# Minibinder mutations against a Pseudomonadota methyltransferase

Target methyltransferase: MRGDSVEYKLLEQWVKGLRPQDFYLTVEVGVREGYGTLIITDALKDKNYFHVGIDPYGDLLYKHLDKQIDRENGTIAYWTDFEGRPLVNEDGTPKVPTYPNSMKQTFLSQFKNHENFILYQLEDTEYFNLFGGGLPIYQNGQKKLVNVYDFVHFDGPHTTEKVLEEVMFFAPRSRVGTRFVFDDQKVYEMSKIAYILEHFGFKTKEMGDDKCMLEKTE

Starting binder: GKYRIGEIFFSEENASIMVFIRKGKYIAIILYSNGDYVKIVKDSLEDAINELKEEVKRTQPDIEVTLDPDTNIVTIKTDKETQTAVFDEKEIND

The predicted pose of the binder on its target:
């Protein structure tokens, strides 16, 4: 069973399963083509919410997996399996992870009429440095400074180090009922992530093939 | 710079170091690349950072951990990277 269309159904279910609240702040680390964005915003269309996307695009080369090798050190930055062996195209060339600005433009065109959404074209750490004190949101004639996230979809780099860094930003900025969803949870050390999240009161609630959901219960 | 409020995360290839506040306690965790970890739980920032310093000095001597007790600013650094955070006693999600 692949974690594609079925796993996006889990994402939808988990958003719809959020506790009733007056306002929802949701975020994705990693947007790409915006499939997760569409699912999350559609599930909240009748709710008071604001959604944040974080993705640098720009053909930025970065380490996607714990054992990936980069070109800057005499190796090629490309997709690898967990053992560090290159994934290859049909022609035998390594698969290179690229997310161009044209992909961003396609995504933004699809969302041109969405009022409760913003894309930050930033690396996640740049977002964290800018908004650690709260995210200013302007809605319904009011400015709100919101520092509590209700739903986070971790769909960025799949290294244990980067996922830990992302968790260390969002976990303190959560409340009872907050849900964290991790994509490709089998390709990094999810047990370390879950161990840290236990200290913030999160429990693993559901495990799919490729995605899992943890919820803050205390 | 790299400036956080109420939490700090520092990582290099051998260890990840985290400090945060939960339920009135200061928690410091070192996760080593081999899967081992150290957990420190204290009632004060100073006690947590002092114990973190001693553990880091023993196991990761290239990492420097400091606390400015007048400002509650924690710094974790090497020659190549610095992470800094201020720890306010006010809860982040208040």
């Amino acid at each position: 069973m692949r974690g594609d269309s079925v796993e996006y159904k889990l994402l939808e279910q988990w958003v719809k399963g959020l506790r009733p609240q007056d306002f929802y702040l949701t975020v994705e680390v990693g947007v790409r083509e915006g499939y997760g964005t569409l699912i999350i915003t559609d599930a909240l269309k009748d709710k008071n919410y604001f959604h944040v996307g974080i993705d640098p695009y720009g053909d930025l080369l970065y380490k996607h997996l714990d054992k990936q090798i980069d070109r800057e050190n005499g190796t090629i930055a490309y997709w690898t399996d967990f053992e560090g062996r290159p994934l290859v195209n049909e022609d035998g060339t390594p698969k290179v992870p690229t997310y161009p600005n044209s992909m961003k433009q396609t995504f933004l065109s699809q969302f041109k009429n969405h009022e409760n959404f913003i894309l930050y074209q930033l690396e996640d750490t740049e977002y964290f440095n800018l908004f650690g004190g709260g995210l200013p949101i302007y809605q319904n004639g009011q400015k709100k400074l919101v520092n509590v996230y209700d739903f986070v979809h971790f769909d960025g780099p799949h290294t244990t180090e980067k996922v830990l860094e992302e968790v260390m930003f969002f976990a303190p900025r959560s409340r009872v009922g907050t849900r964290f969803v991790f994509d490709d949870q089998k390709v990094y050390e999810m047990s370390k992530i879950a161990y840290i999240l236990e200290h913030f009161g999160f429990k693993t609630k559901e495990m799919g093939d490729d995605k899992c959901m943890l919820e803050k219960t205390e | 710079g790299k400036y956080r409020i109420g939490e700090i995360f520092f990582s290099e290839e051998n260890a990840s170091i985290m400090v945060f506040i939960r339920k009135g306690k200061y928690i410091a965790i070192i996760l080593y690349s081999n899967g081992d970890y150290v957990k420190i739980v204290k009632d004060s920032l100073e006690d947590a950072i002092n114990e973190l310093k001693e553990e880091v000095k023993r196991t990761q001597p290239d990492i420097e951990v400091t606390l400015d007790p007048d400002t509650n600013i924690v710094t974790i650094k090497t020659d190549k990277e610095t992470q800094t955070a201020v720890f306010d006693e006010k809860e982040i999600n208040d």

All structures and outcomes here were predicted by computation, and none was measured in an experiment.

## F9H/R22N/I92Q

Binder F9 packed against target L164, E165 and M168, while R22 hydrogen-bonded to the target backbone at H199, F200 and E218. I92 only grazed the target. The predicted outcome was a large loss of affinity, and the starting binder remained the parent sequence.

No reliable complex emerged. Losing phenylalanine's nonpolar surface or arginine's reach could have been responsible.

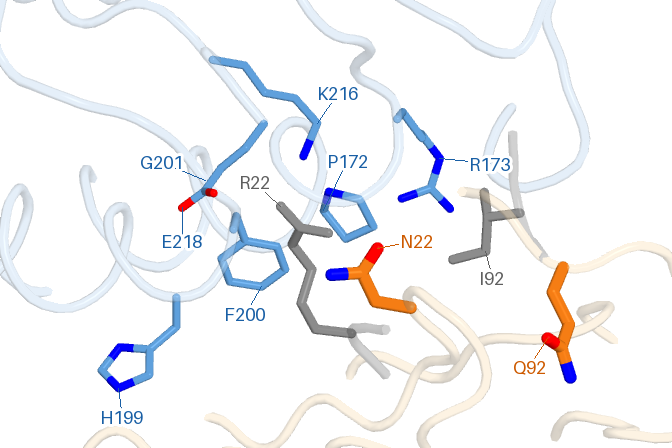
R22N and I92Q near target P172, R173, H199, F200 and E218, with old side chains gray, new ones orange and target residues blue. Each close-up shows one of several predicted models, with close polar atoms joined by dashes; the discussion ignores those that don't recur across predictions.

## N14D/M18F/K39E

Binder M18, on strand 3, lay against target M168 and I196. K39, on strand 5, hydrogen-bonded to target H199, and loop residue N14 had no stable contact. Computationally, this variant bound far more favorably and became the parent sequence.

In a shifted pose, F18 packed on target E165 and M168, E39 hydrogen-bonded to both Y195 and H199, and D14 stayed free. The larger ring and the extra hydrogen bond may both have helped, though this step could not separate them.

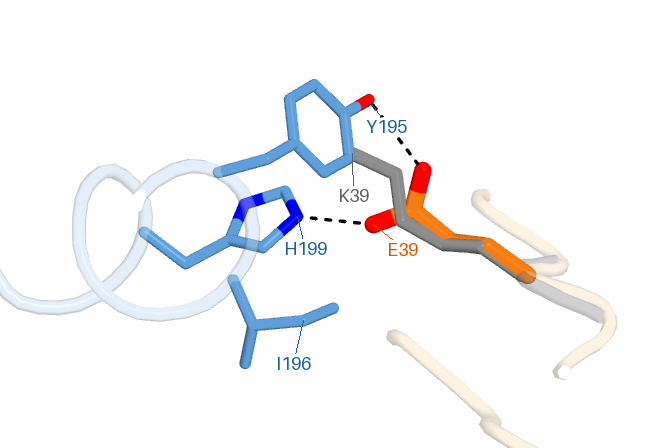
K39E with target Y195, I196 and H199, the old binder overlaid on the new pose.

## K90E

Binder K90, on strand 9, had no lasting contact with the target. Modelling showed essentially no change in binding, and the mutation was not kept.

E90 made no steady contact either, which probably explains why reversing the charge mattered so little.

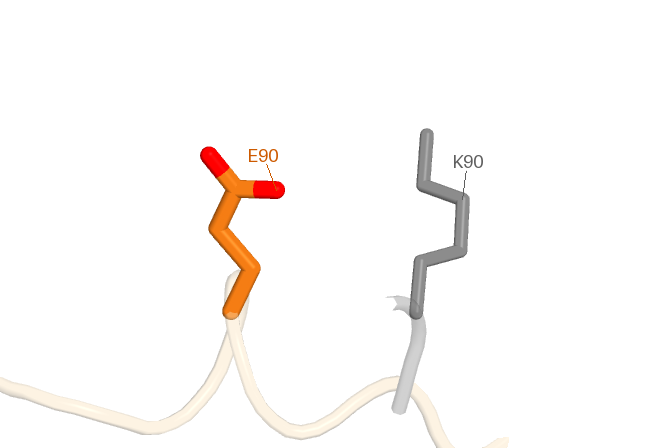
K90E, with no target residue close enough to draw.

## F20Y/L31E/E39R

Binder F20 sat against target M168, H199 and F200, L31 against E161, L164 and E165, and E39 bonded to Y195 and H199. Predicted affinity fell sharply, so the parent sequence stood.

The binder could not be placed with confidence. E31 may have been repelled by the target glutamates, but the added hydroxyl at 20 and the charge reversal at 39 were also suspects.

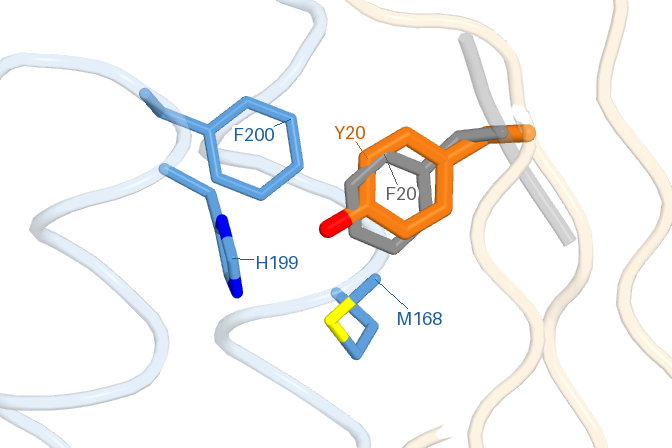
F20Y on the earlier pose, with target M168, H199 and F200.

## F18V

Binder F18 rested on the target helix at E165 and M168. In the model, the valine variant bound much less favorably than the parent sequence and was dropped.

V18 reached only M168, and the pose moved, taking binder F9 off target F128 and F169. A short, branched side chain apparently could not fill the space the ring had occupied.

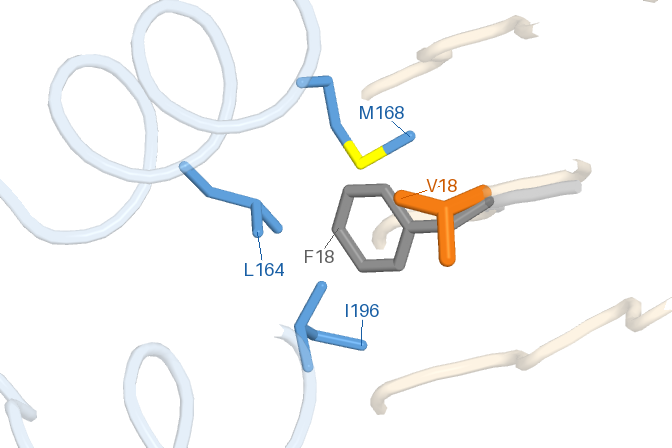
F18V with target L164, M168 and I196.

## F20L/R22W/I27R

Binder F20, R22 and I27 all packed around target H199. F20 also touched target M168 and F200, and R22 bonded to the H199 backbone. The result was a far worse predicted binder, which was discarded.

No dependable pose was found. Removing a ring, replacing a flexible hydrogen-bond donor and adding a charge may have disrupted this patch together.

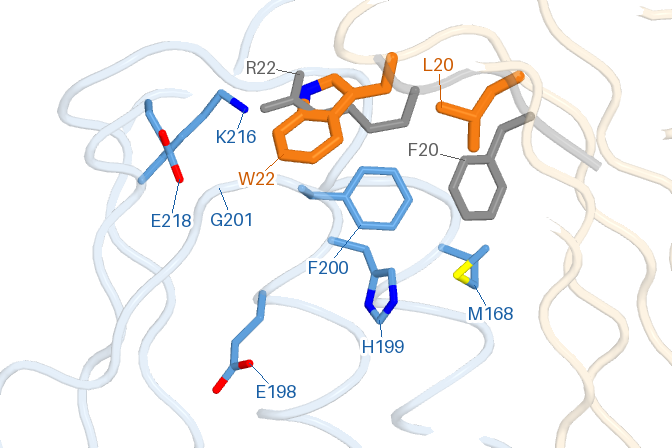
R22W and F20L with target M168, H199, F200 and E218.

## S16E/F18K/R22E

Binder S16 brushed target E161 and E165, F18 packed on E165 and M168, and R22 engaged H199 and F200. The prediction was a steep loss of affinity, leaving the parent sequence unchanged.

The binding arrangement was uncertain. Plausibly, E16 faced like charges, K18 suited the methionine poorly, and E22 could not donate arginine's hydrogen bond.

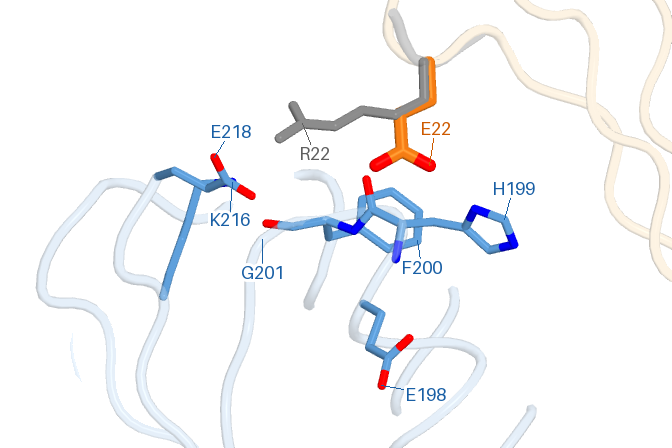
R22E on the earlier pose, with target H199, F200, K216 and E218.

## F18L/R22K/I27W

Binder F18 contacted target E165 and M168, R22 lay on H199 and F200, and I27 touched H199. Computed binding compared very unfavorably with the parent sequence, and the mutations were set aside.

The pose shifted, with L18 on target M168 and I196 and W27 on H199. K22 kept the backbone bond and added another to H199, but lost F200. Even the conservative replacements may have fitted less well, although tryptophan's bulk could also have contributed.

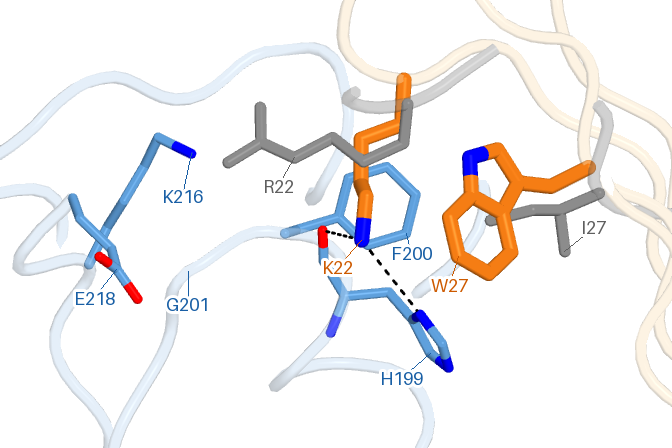
R22K and I27W with target H199, F200, K216 and E218.

## S16F

Binder S16, on strand 3, made only glancing contact with target E161 and E165. The mutation gave a better predicted binder and was carried forward.

F16 packed on target T160, E161 and L164. As the pose adjusted, binder R4 regained a salt bridge to target E165, while binder F9 left target F128 and F169. The ring probably helped by covering helix surface that serine was too small to reach.

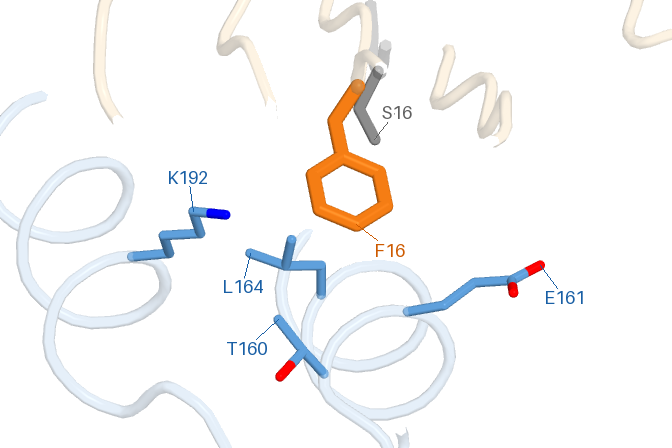
S16F with target T160, E161, L164 and K192.

## E7Y/Q83L/V86P

Binder E7, on strand 2, packed on target M168 and P172 and formed a salt bridge with R173. Q83 and V86, on strand 8, made no steady contacts. A large drop in affinity was predicted, and the variant was rejected.

Y7 only skimmed target M168, while L83 and P86 remained off the interface. The missing salt bridge was a likely cost, though proline may also have distorted its strand.

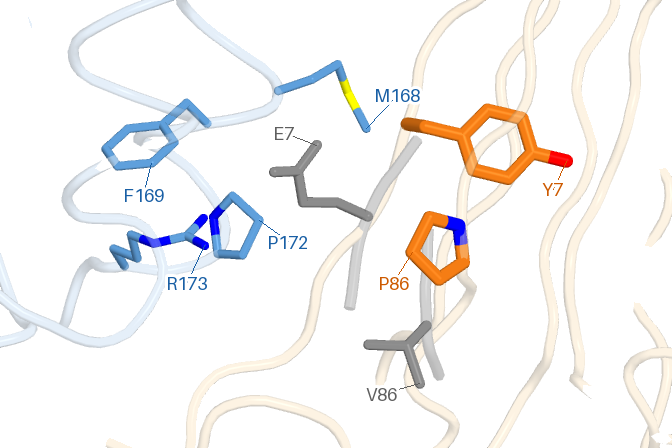
E7Y and V86P, with target M168, F169, P172 and R173.

## E39L

Binder E39 hydrogen-bonded to target Y195 and H199. Computationally, the leucine variant bound far less well than the parent sequence, which was retained.

No convincing complex formed. Leucine's side chain cannot hydrogen-bond, so this lone mutation suggested that the polar contacts here were important.

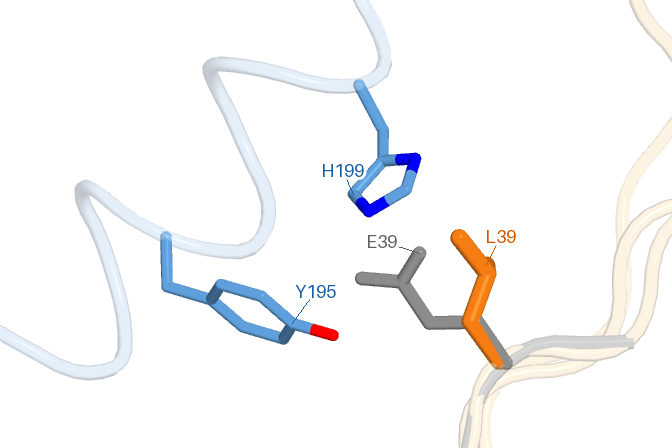
E39L on the earlier pose, with target Y195 and H199.

## E7Y/F9Y/F16S

Binder E7 paired with target R173, F9 covered E161, L164, E165 and M168, and F16 lay on T160, E161 and L164. This combination made a much worse binder in the model and was not kept.

In an altered pose, Y7 packed on target E165 and M168 without the salt bridge, Y9 kept only E161 and L164, and S16 bonded to K192. Undoing the earlier S16F gain probably accounted for part of the loss.

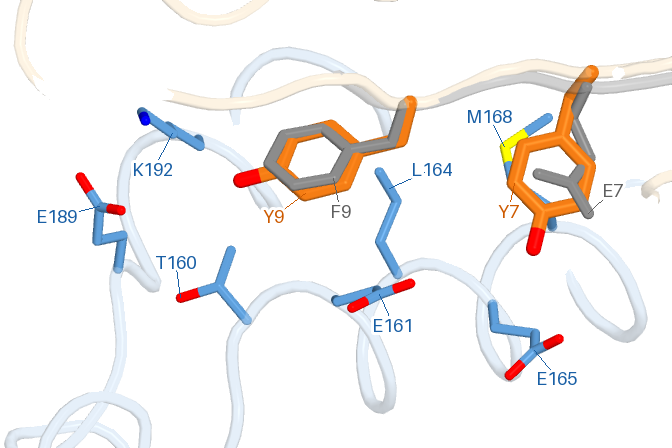
F9Y and E7Y with target E161, L164, E165 and M168.

## I8L/Y32R/E39Y

Binder I8 and Y32 lightly touched target M168 and K192, respectively, while E39 bonded to Y195 and H199. The predicted outcome was a severe loss of affinity, so the parent sequence stayed.

The model settled on no trustworthy pose. Tyrosine may have been unable to reproduce glutamate's bonding geometry, and R32 may have been repelled by target K192.

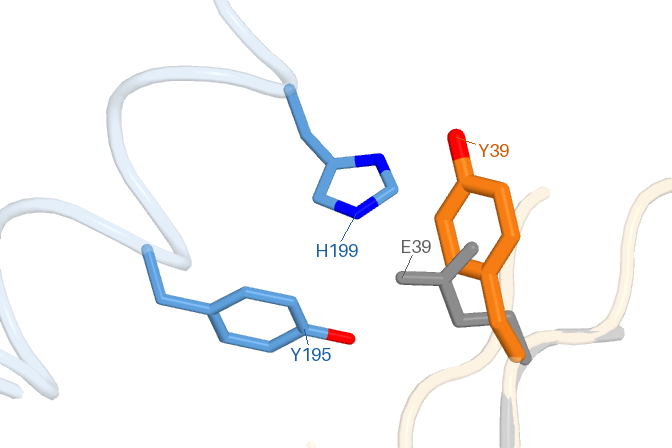
E39Y on the earlier pose, with target Y195 and H199.

## R4A/S11K/F18E

Binder R4 packed on target F128, hydrogen-bonded to N129 and formed a salt bridge with E165. S11 touched target E161, and F18 sat among L164, M168 and I196. Modelled binding was far poorer than for the parent sequence, and the variant was abandoned.

Its placement was unreliable. Putting a carboxylate among three nonpolar residues was probably costly, as was removing the arginine.

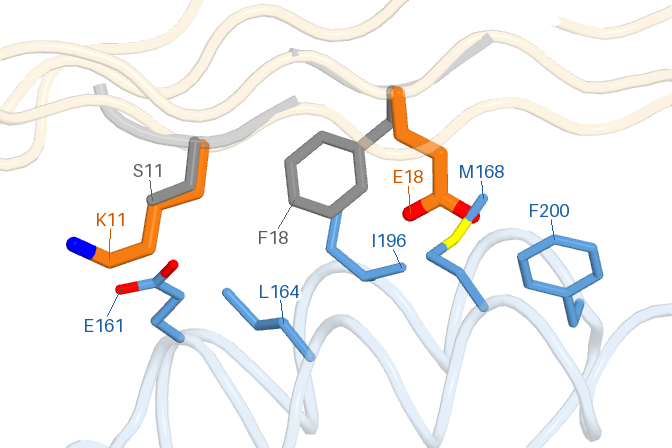
F18E and S11K on the earlier pose, with target E161, L164, M168 and I196.

## E12V/N34S/K90E

Binder E12 (strand 2), N34 (a loop) and K90 (strand 9) all lacked steady target contacts. The result was a better predicted binder, adopted as the parent sequence.

V12 and S34 stayed off the target, and E90 only grazed its G132, G133 and R173. These contacts did not explain the gain, and K90E alone had been neutral in an earlier parent sequence.

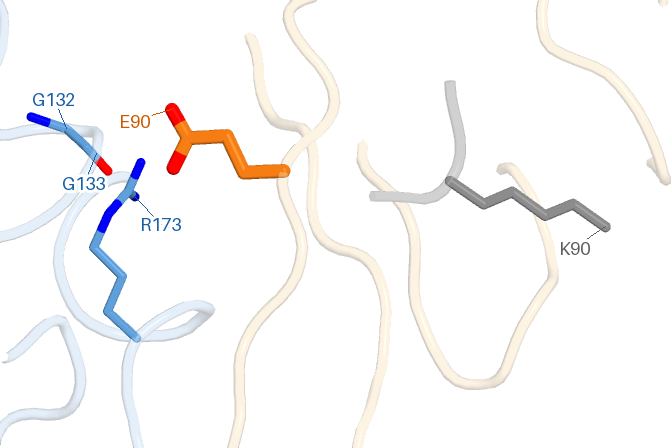
K90E with target G132, G133 and R173.

## The resulting design

The best design carried E12V/N14D/S16F/M18F/N34S/K39E/K90E. It had a confidently modelled interface and was predicted to bind far better than the starting binder.

Final binder: GKYRIGEIFFSVEDAFIFVFIRKGKYIAIILYSSGDYVEIVKDSLEDAINELKEEVKRTQPDIEVTLDPDTNIVTIKTDKETQTAVFDEEEIND

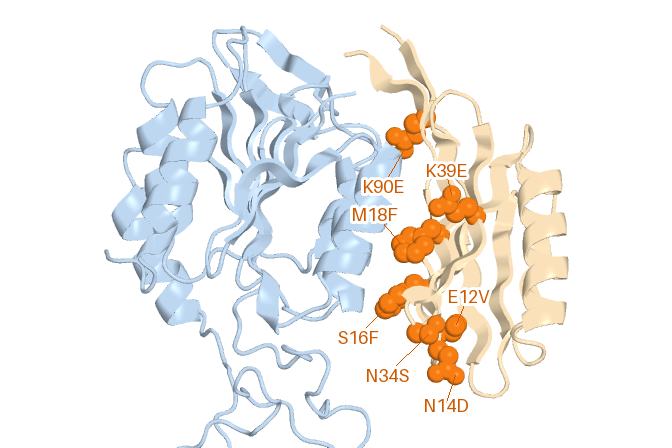
The final complex, with the target pale blue, the binder pale orange and the changed side chains as orange spheres.

## What the predictions favor

The predictions favored phenylalanines at binder positions 9, 16, 18 and 20, covering the target's helical surface around L164, M168, I196 and F200. Single mutations supported the rings at 16 and 18, whereas 9 and 20 were changed only alongside other positions.

Around this core, they favored polar partners. Glutamate at binder position 39 hydrogen-bonded to target Y195 and H199. Less directly supported were glutamate at 7, pairing with target R173, and arginine at 22, reaching the target backbone at H199, F200 and E218.

The clearest things to avoid were a small side chain at 16 or 18 and a purely nonpolar one at 39. Variants that put charges into the aromatic core, or replaced binder E7 or R22, also had much weaker predicted binding, though each carried other mutations.